The target was acetylglutamate kinase from Alphaproteobacteria.

Target sequence: MMSRLIPHHAAPPSLADLDTIAAAAFAEIPEELRRHVADVLIRVEDFPDEDVEREMELESPFDLLGLYRGSAMDIHAFGGVPGSVDMILLYRRPILDYWCETGEDLSTLVRHVLIHEIGHHFGLSDDDMSRIEDEV

Starting nanobody, numbered sequentially along the chain: EVQLVESGGGVVQPGGSLRLSCAASGSGISVGIMYWYRQAAGIERELIATIGIGGRTDYVDSVKGRFTISRDNSENTMYLQMNSLRAEDTGLYYCAARIFKGDILRRYWGQGTLVTVSS

The predicted pose of the binder on its target:
């Protein structure tokens, strides 16, 4: 029997709960990945905003669980060095939807999303990512 | 181009065993939850087993204790060990998976492999 949790009918993890889980999950990421991200801000939102949906040509907002963004936001405004802090966005509703489907531990799921987004952003090979993801 | 390919189906006597494989291929992929479904003639496809990223498994009652799902993440491959096979296990066996390609997560299906349990 596969179990399923529907976020709107149970007391689903809040944005604040996911903030806490994400911080703990990041601390547990293998050193091989963490050394790439010396300083990163993790932000949790319910869904990708419309600009992200358009930019990435999403068929559904549920298709995107997280996204690594460089800190290029400051380049335009000041003509100086780009901002020094990268950002990882985690999308609560897509994450919870996948969590309900899988029955996985939520902390484990969030850690895998973080690993995937970091590895993808820094261009790690498929072999490296497979090895890292297997070290759960 | 992401693909799932099943193998290992065949004809087996009642009480026998088979091991199915499902391999995911594609550049830049990360395989999430994986599923086995089966479809007997004249019946809708039914989910029979799942295995998550962390190896957590779940089974429908009719296969518990007889079937074991497992995965090898380094090869992006899932297995279904089927023991104590019965005539009612005959059918097409499909694998499915949620797969990340880049930042995008979608569901993919294999083409199926036939298992026939007969004397």
């Amino acid at each position: 029997m596969m179990s399923r949790l529907i976020p709107h009918h149970a007391a689903p993890p809040s944005l604040a709960d996911l903030d806490t889980i994400a911080a703990a999950a990041f601390a547990e990421i293998p050193e091989e990945l963490r050394r790439h991200v010396a300083d990163v801000l993790i932000r949790v939102e319910d869904f990708p905003d419309e600009d992200v949906e358009r930019e990435m040509e999403l068929e559904s907002p549920f298709d995107l669980l997280g996204l690594y963004r460089g800190s290029a936001m400051d380049i335009h405004a000041f003509g100086g060095v780009p901002g020094s802090v990268d950002m990882i966005l985690l999308y609560r509703r897509p994450i919870l939807d996948y969590w309900c489907e899988t029955g996985e531990d939520l902390s484990t799921l969030v850690r895998h999303v973080l690993i995937h987004e970091i590895g993808h952003h820094f261009g790690l090979s498929d072999d490296d990512m497979s090895r890292i993801e297997d070290e759960v | 181009e992401v693909q799932l390919v099943e193998s290992g189906g065949g004809v087996v006597q009642p009480g026998g065993s088979l091991r199915l494989s499902c391999a995911a291929s594609g550049s830049g992929i990360s395989v999430g939850i994986m599923y086995w479904y089966r479809q007997a003639a004249g019946i809708e496809r039914e989910l029979i087993a799942t295995i998550g990223i962390g190896g957590r498994t779940d089974y429908v009652d009719s296969v518990k204790g007889r079937f074991t799902i497992s995965r090898d993440n380094s090869e992006n491959t899932m297995y279904l060990q089927m023991n104590s096979l019965r005539a009612e296990d005959t059918g097409l066996y499909y694998c499915a998976a949620r797969i990340f390609k880049g930042d995008i997560l979608r569901r993919y299906w294999g083409q199926g492999t036939l298992v026939t349990v007969s004397s």

All structures and outcomes described here were predicted rather than measured, and real binding may differ.

In trial 1, with D103R in place, predicted binding was far weaker than for the starting design, which remained the template. In CDR3, D103 had rested against target M56 and L67, near the like charge of target E117. Arginine also reached target E117 and H120, but binder S30 lost its hydrogen bond to target E133, and binder F100 left target H116. The longer side chain may have fitted poorly despite its complementary charge.

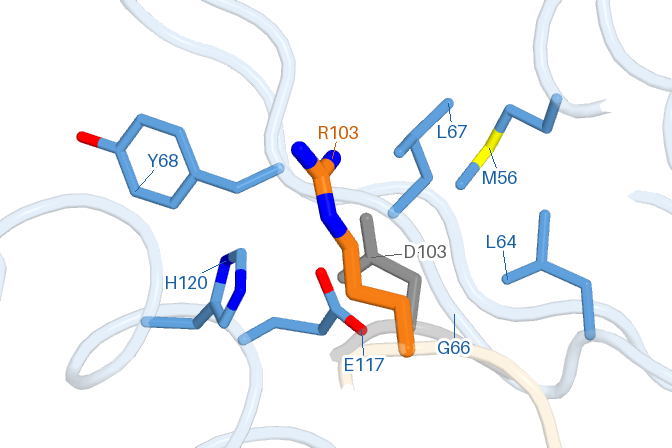
D103R near target M56, L67, E117 and H120, with the old side chain gray, the new one orange and target residues blue. Dashes in these pictures mark polar contacts in a single prediction; the text follows the consensus of the predictions, so the two can differ.

Following I33V and I53V in trial 2, computed affinity was maintained, and the template was unchanged. In CDR1, V33 preserved the backbone hydrogen bond to target Y98 and the packing against target Y98 and T102. In CDR2, V53 gave up a backbone hydrogen bond to target E104 and contact with target H112, suggesting that these were dispensable.

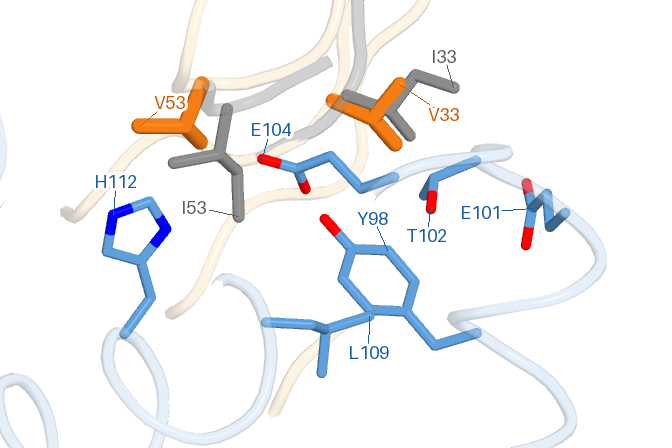
I33V and I53V near target Y98, T102, E104 and H112.

Trial 3, D58E, was predicted to make little difference and was not kept. Neither acidic side chain made steady contact with the target from this CDR2 position.

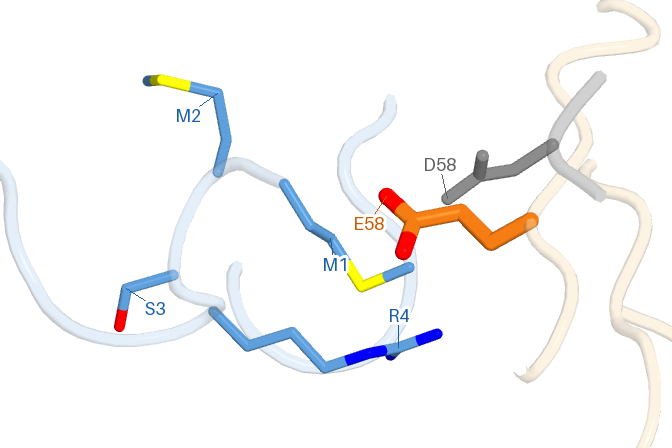
D58E with target M1, M2, S3 and R4.

With G54D and D103R included in trial 4, the binder was expected to underperform the template. Position 54 in CDR2 lost its backbone hydrogen bond to target E104. Although R103 formed a salt bridge with target E117, the binder shifted, and CDR1 lost contacts with target Y98, D126 and E133.

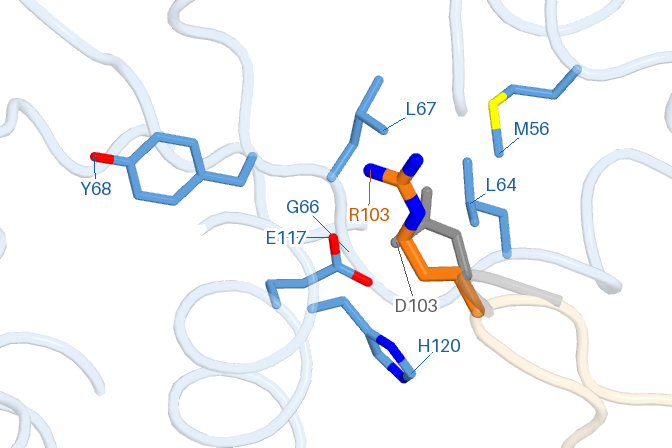
D103R beside target L67, E117 and H120.

In trial 5, D103E made the binder looser than the template in the prediction. Glutamate stayed near target M56 and E117 but left target L67, and the CDR1 hydrogen bonds to target D126 and E133 disappeared. Because the charge was unchanged, the added length was the probable cause.

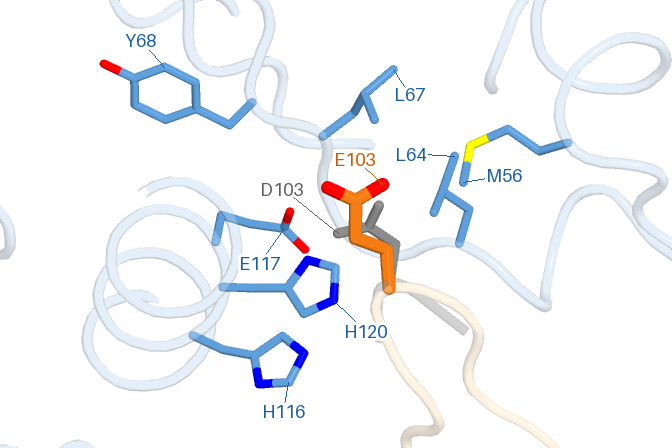
D103E near target M56, L67 and E117.

With I33R in place in trial 6, modelled binding was far weaker than for the template. Isoleucine had lain against target Y98 and T102, whereas the variant could not be placed reliably on the target. A long, charged side chain may have been hard to accommodate there.

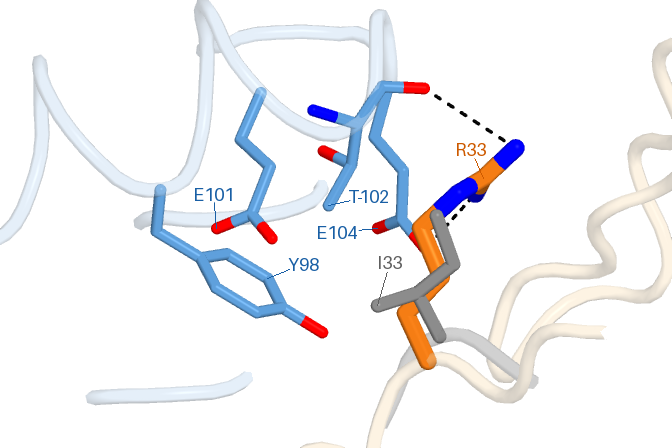
I33R near target Y98, E101, T102 and E104.

Predicted affinity following R56E in trial 7 held level, and the template was retained. The CDR2 arginine had donated a hydrogen bond to the backbone of target G103, while glutamate only grazed that loop. Binder G54 also lost its bond to target E104, so these contacts apparently contributed little.

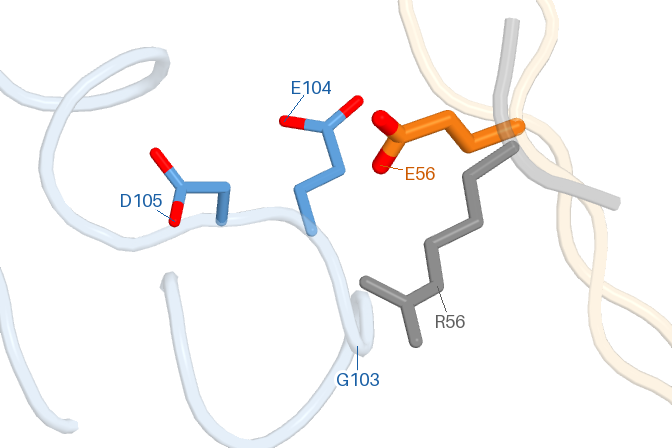
R56E beside target G103, E104 and D105.

Trial 8, I33H, was a predicted improvement and became the template. Histidine kept the backbone hydrogen bond to target Y98 and the contact with target T102. It exchanged packing against target Y98 for packing and a hydrogen bond with target E104, which lost its bond to binder G54. A compact ring able to donate a hydrogen bond plausibly suited this acidic loop.

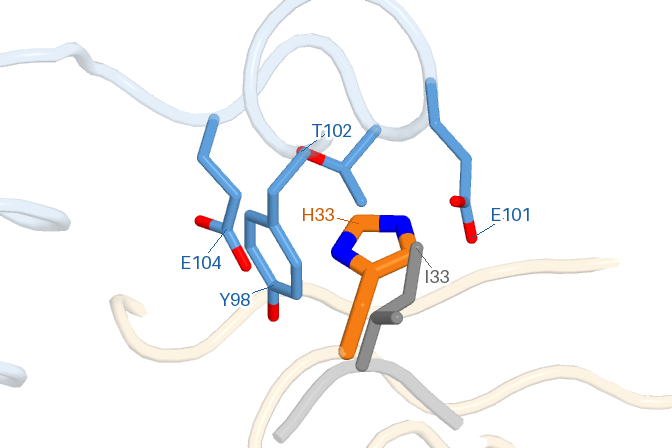
I33H among target Y98, T102 and E104.

Carrying G32R and L105R in trial 9, the binder was expected to fall short of the template. Like the glycine before it, R32 in CDR1 hardly engaged the target. In CDR3, R105 kept the backbone hydrogen bond to target D63 and gained a salt bridge with target E117, but abandoned leucine's packing against target Y98. The binder shifted, and its H33 lost the bond to target Y98. Neither replacement could be blamed individually.

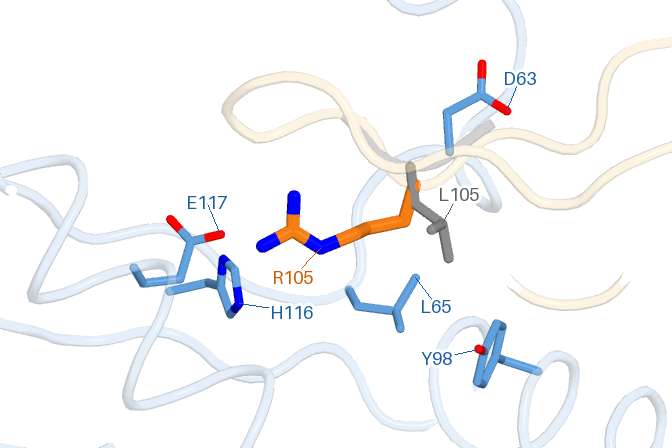
L105R near target D63, L65, Y98 and E117.

Trial 10 applied D103R to the H33 template and gave a binder predicted to be looser. Arginine retained the contacts with target M56 and L67 and replaced the like-charge pairing at target E117 with a salt bridge. These apparently favorable contacts did not explain the decline.

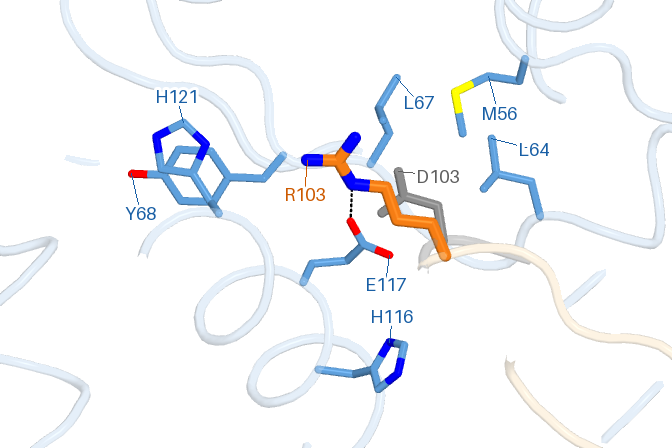
D103R with target M56, L67 and E117.

With S30T and R98M in place in trial 11, computed binding was far weaker than for the template, and no dependable binding arrangement emerged. Binder S30 had hydrogen bonded to target H112, while R98 in CDR3 had lain against target Y98 and formed a salt bridge with target E101. Methionine could not supply that charge, a plausible cause, although neither replacement was tested alone.

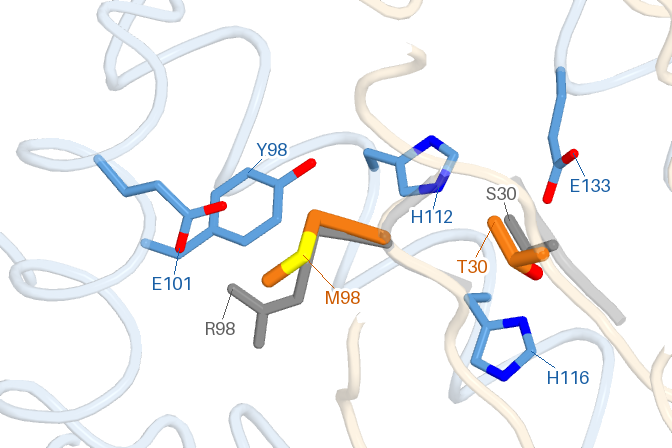
S30T and R98M laid onto the template's pose, near target Y98, E101, H112 and H116.

Following F100L and D103S in trial 12, predicted affinity decreased relative to the template. In CDR3, L100 contacted target L65 and Y98 but lacked phenylalanine's contacts with target H112 and H116. Binder S103 exchanged packing against target M56 and L67 for hydrogen bonds to target E117 and the backbone of target L65. The binder moved, and its Y35 lost a hydrogen bond to target E101. The effects of the two replacements could not be separated.

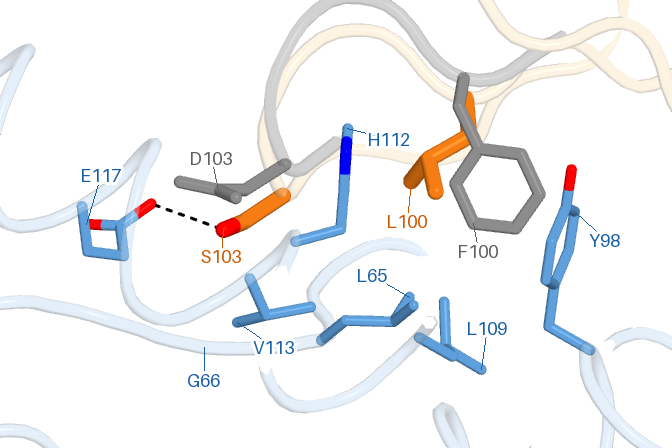
F100L and D103S near target L65, Y98, H112 and E117, with the old binder laid onto the new pose.

Trial 13, L105P, was predicted to be a large setback and left the binder's placement uncertain. Leucine had packed against target L65 and Y98 while its backbone paired with that of target D63. Proline, which lacks an amide hydrogen and restricts the backbone, may have disrupted both the pairing and the packing.

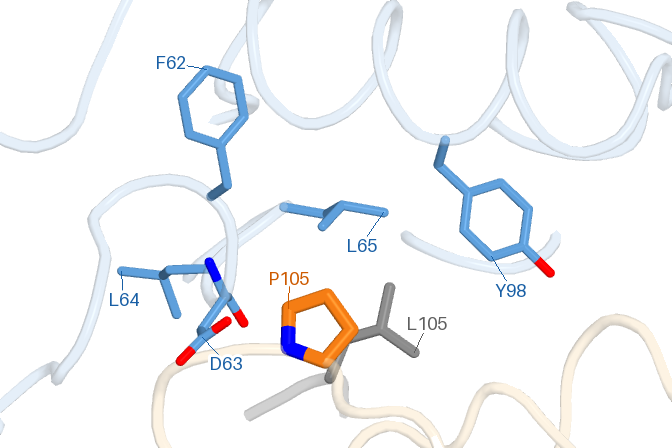
L105P laid onto the template's pose, near target D63, L65 and Y98.

With S27K and R106H included in trial 14, the binder was expected to track the template closely, and neither was kept. Position 27 in CDR1 only brushed target D126 before and after. In CDR3, histidine gave up arginine's salt bridges to target E59 and D63, which perhaps added little because water competed for those charges.

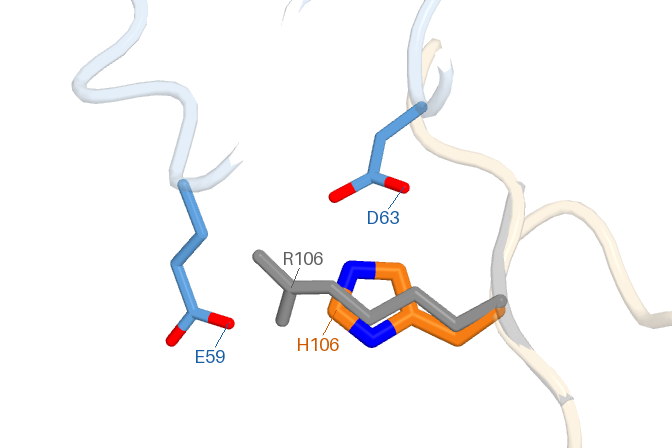
R106H beside target E59 and D63.

In trial 15, S30R produced a binder predicted to be tighter, which became the template. Serine had contacted target H112 and H116. As the binder shifted, arginine extended along target H116, D126 and M129, hydrogen bonded to target S130 and formed a salt bridge with target E133. Its reach and positive charge probably suited this acidic helical surface.

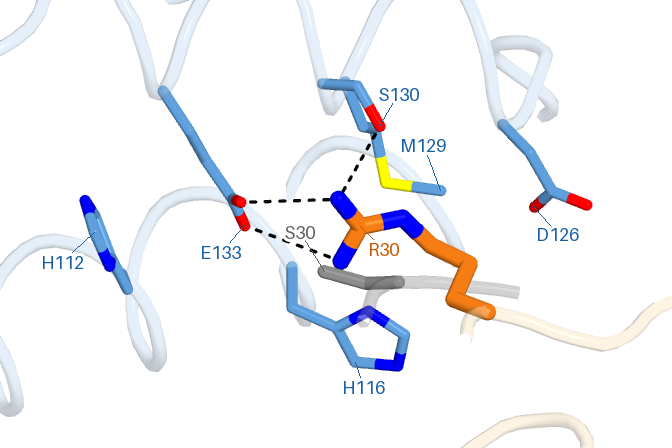
S30R near target H116, D126, M129, S130 and E133.

With I29F and L105P in place in trial 16, predicted binding was far weaker than for the template, and no reliable complex was obtained. In CDR1, I29 had only skimmed target D126, whereas binder L105 had engaged target D63, L65 and Y98. Proline was the likelier cause, given its similar effect alone.

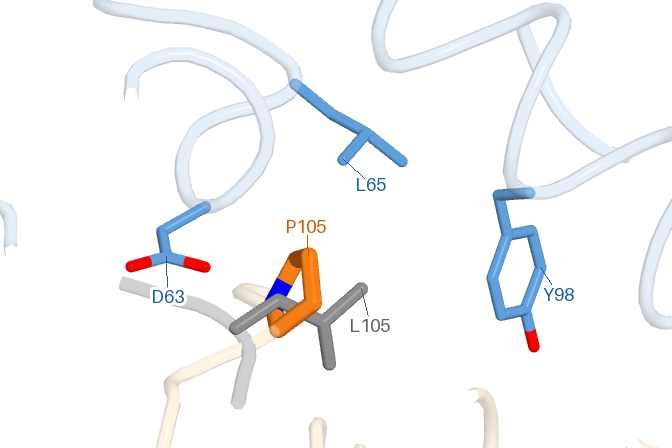
L105P with target D63, L65 and Y98.

Computed affinity following G32E and G54Y in trial 17 increased, and both were carried forward. Neither glycine had made appreciable contact in the template. Binder E32 now hydrogen bonded to target H112, and binder Y54 lay against target T108 and hydrogen bonded to target E133. Binder H33 lost its bonds to target Y98 and E104, and binder R30 its bond to target S130. The added side chains apparently more than compensated, though their separate contributions were unknown.

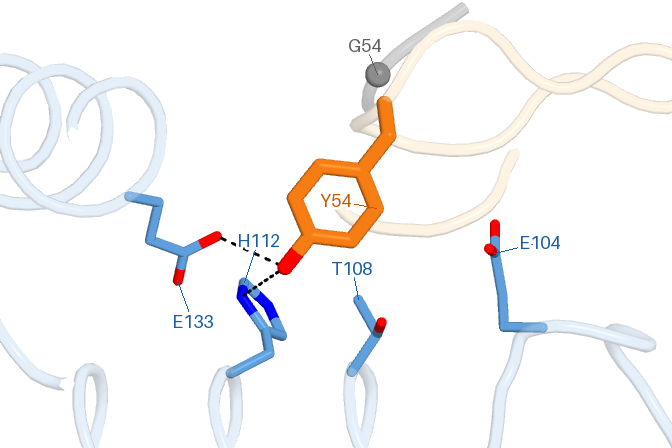
G54Y near target T108, H112 and E133.

Trial 18, R30Y, was predicted to be roughly neutral and was not adopted. Tyrosine lost the salt bridge to target E133 but packed against target H112, H116 and D126, while binder H33 regained its backbone bond to target Y98. Aromatic packing may have substituted for the charge interaction.

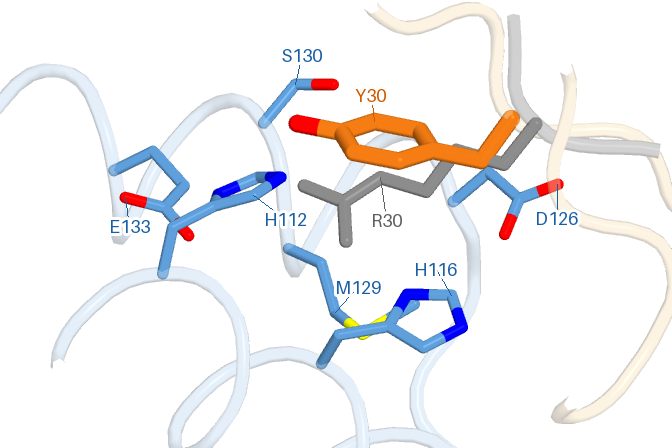
R30Y near target H112, H116, D126 and E133.

The best design came from trial 17 and combined S30R, G32E, I33H and G54Y. It was predicted to bind far better than the starting design, with a confidently modelled interface.

Final sequence: EVQLVESGGGVVQPGGSLRLSCAASGSGIRVEHMYWYRQAAGIERELIATIGIYGRTDYVDSVKGRFTISRDNSENTMYLQMNSLRAEDTGLYYCAARIFKGDILRRYWGQGTLVTVSS

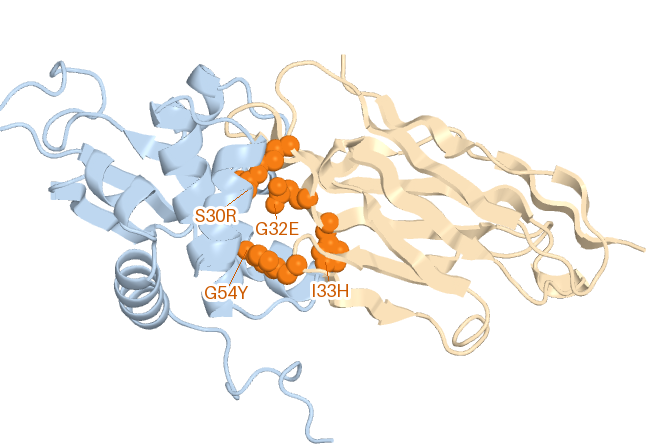
The final complex, with the target pale blue, the binder pale orange and the side chains that differ from the start as orange spheres.

Overall, the predictions favored a binder whose CDR1 and CDR2 reached the target's polar helices. Position 30 suited a large side chain, arginine or tyrosine, against target H116 and D126, and position 33 suited histidine beside target T102. Glutamate at 32 and tyrosine at 54 were favored as a pair, facing target H112, T108 and E133.

In CDR3, the predictions favored the original residues: leucine at 105 against target L65 and Y98, with its backbone paired to target D63, and the short aspartate at 103 against target M56 and L67. Paired replacements gave less direct support for a positive residue at 98, beside target E101, and an aromatic one at 100, against target H116. Binder Y35 and R107 also engaged target E101 but were never varied, while binder positions 27, 53, 56, 58 and 106 tolerated the replacements tried. The predictions disfavored proline at 105, arginine at 33 and longer side chains at 103, even when arginine there formed a salt bridge with target E117.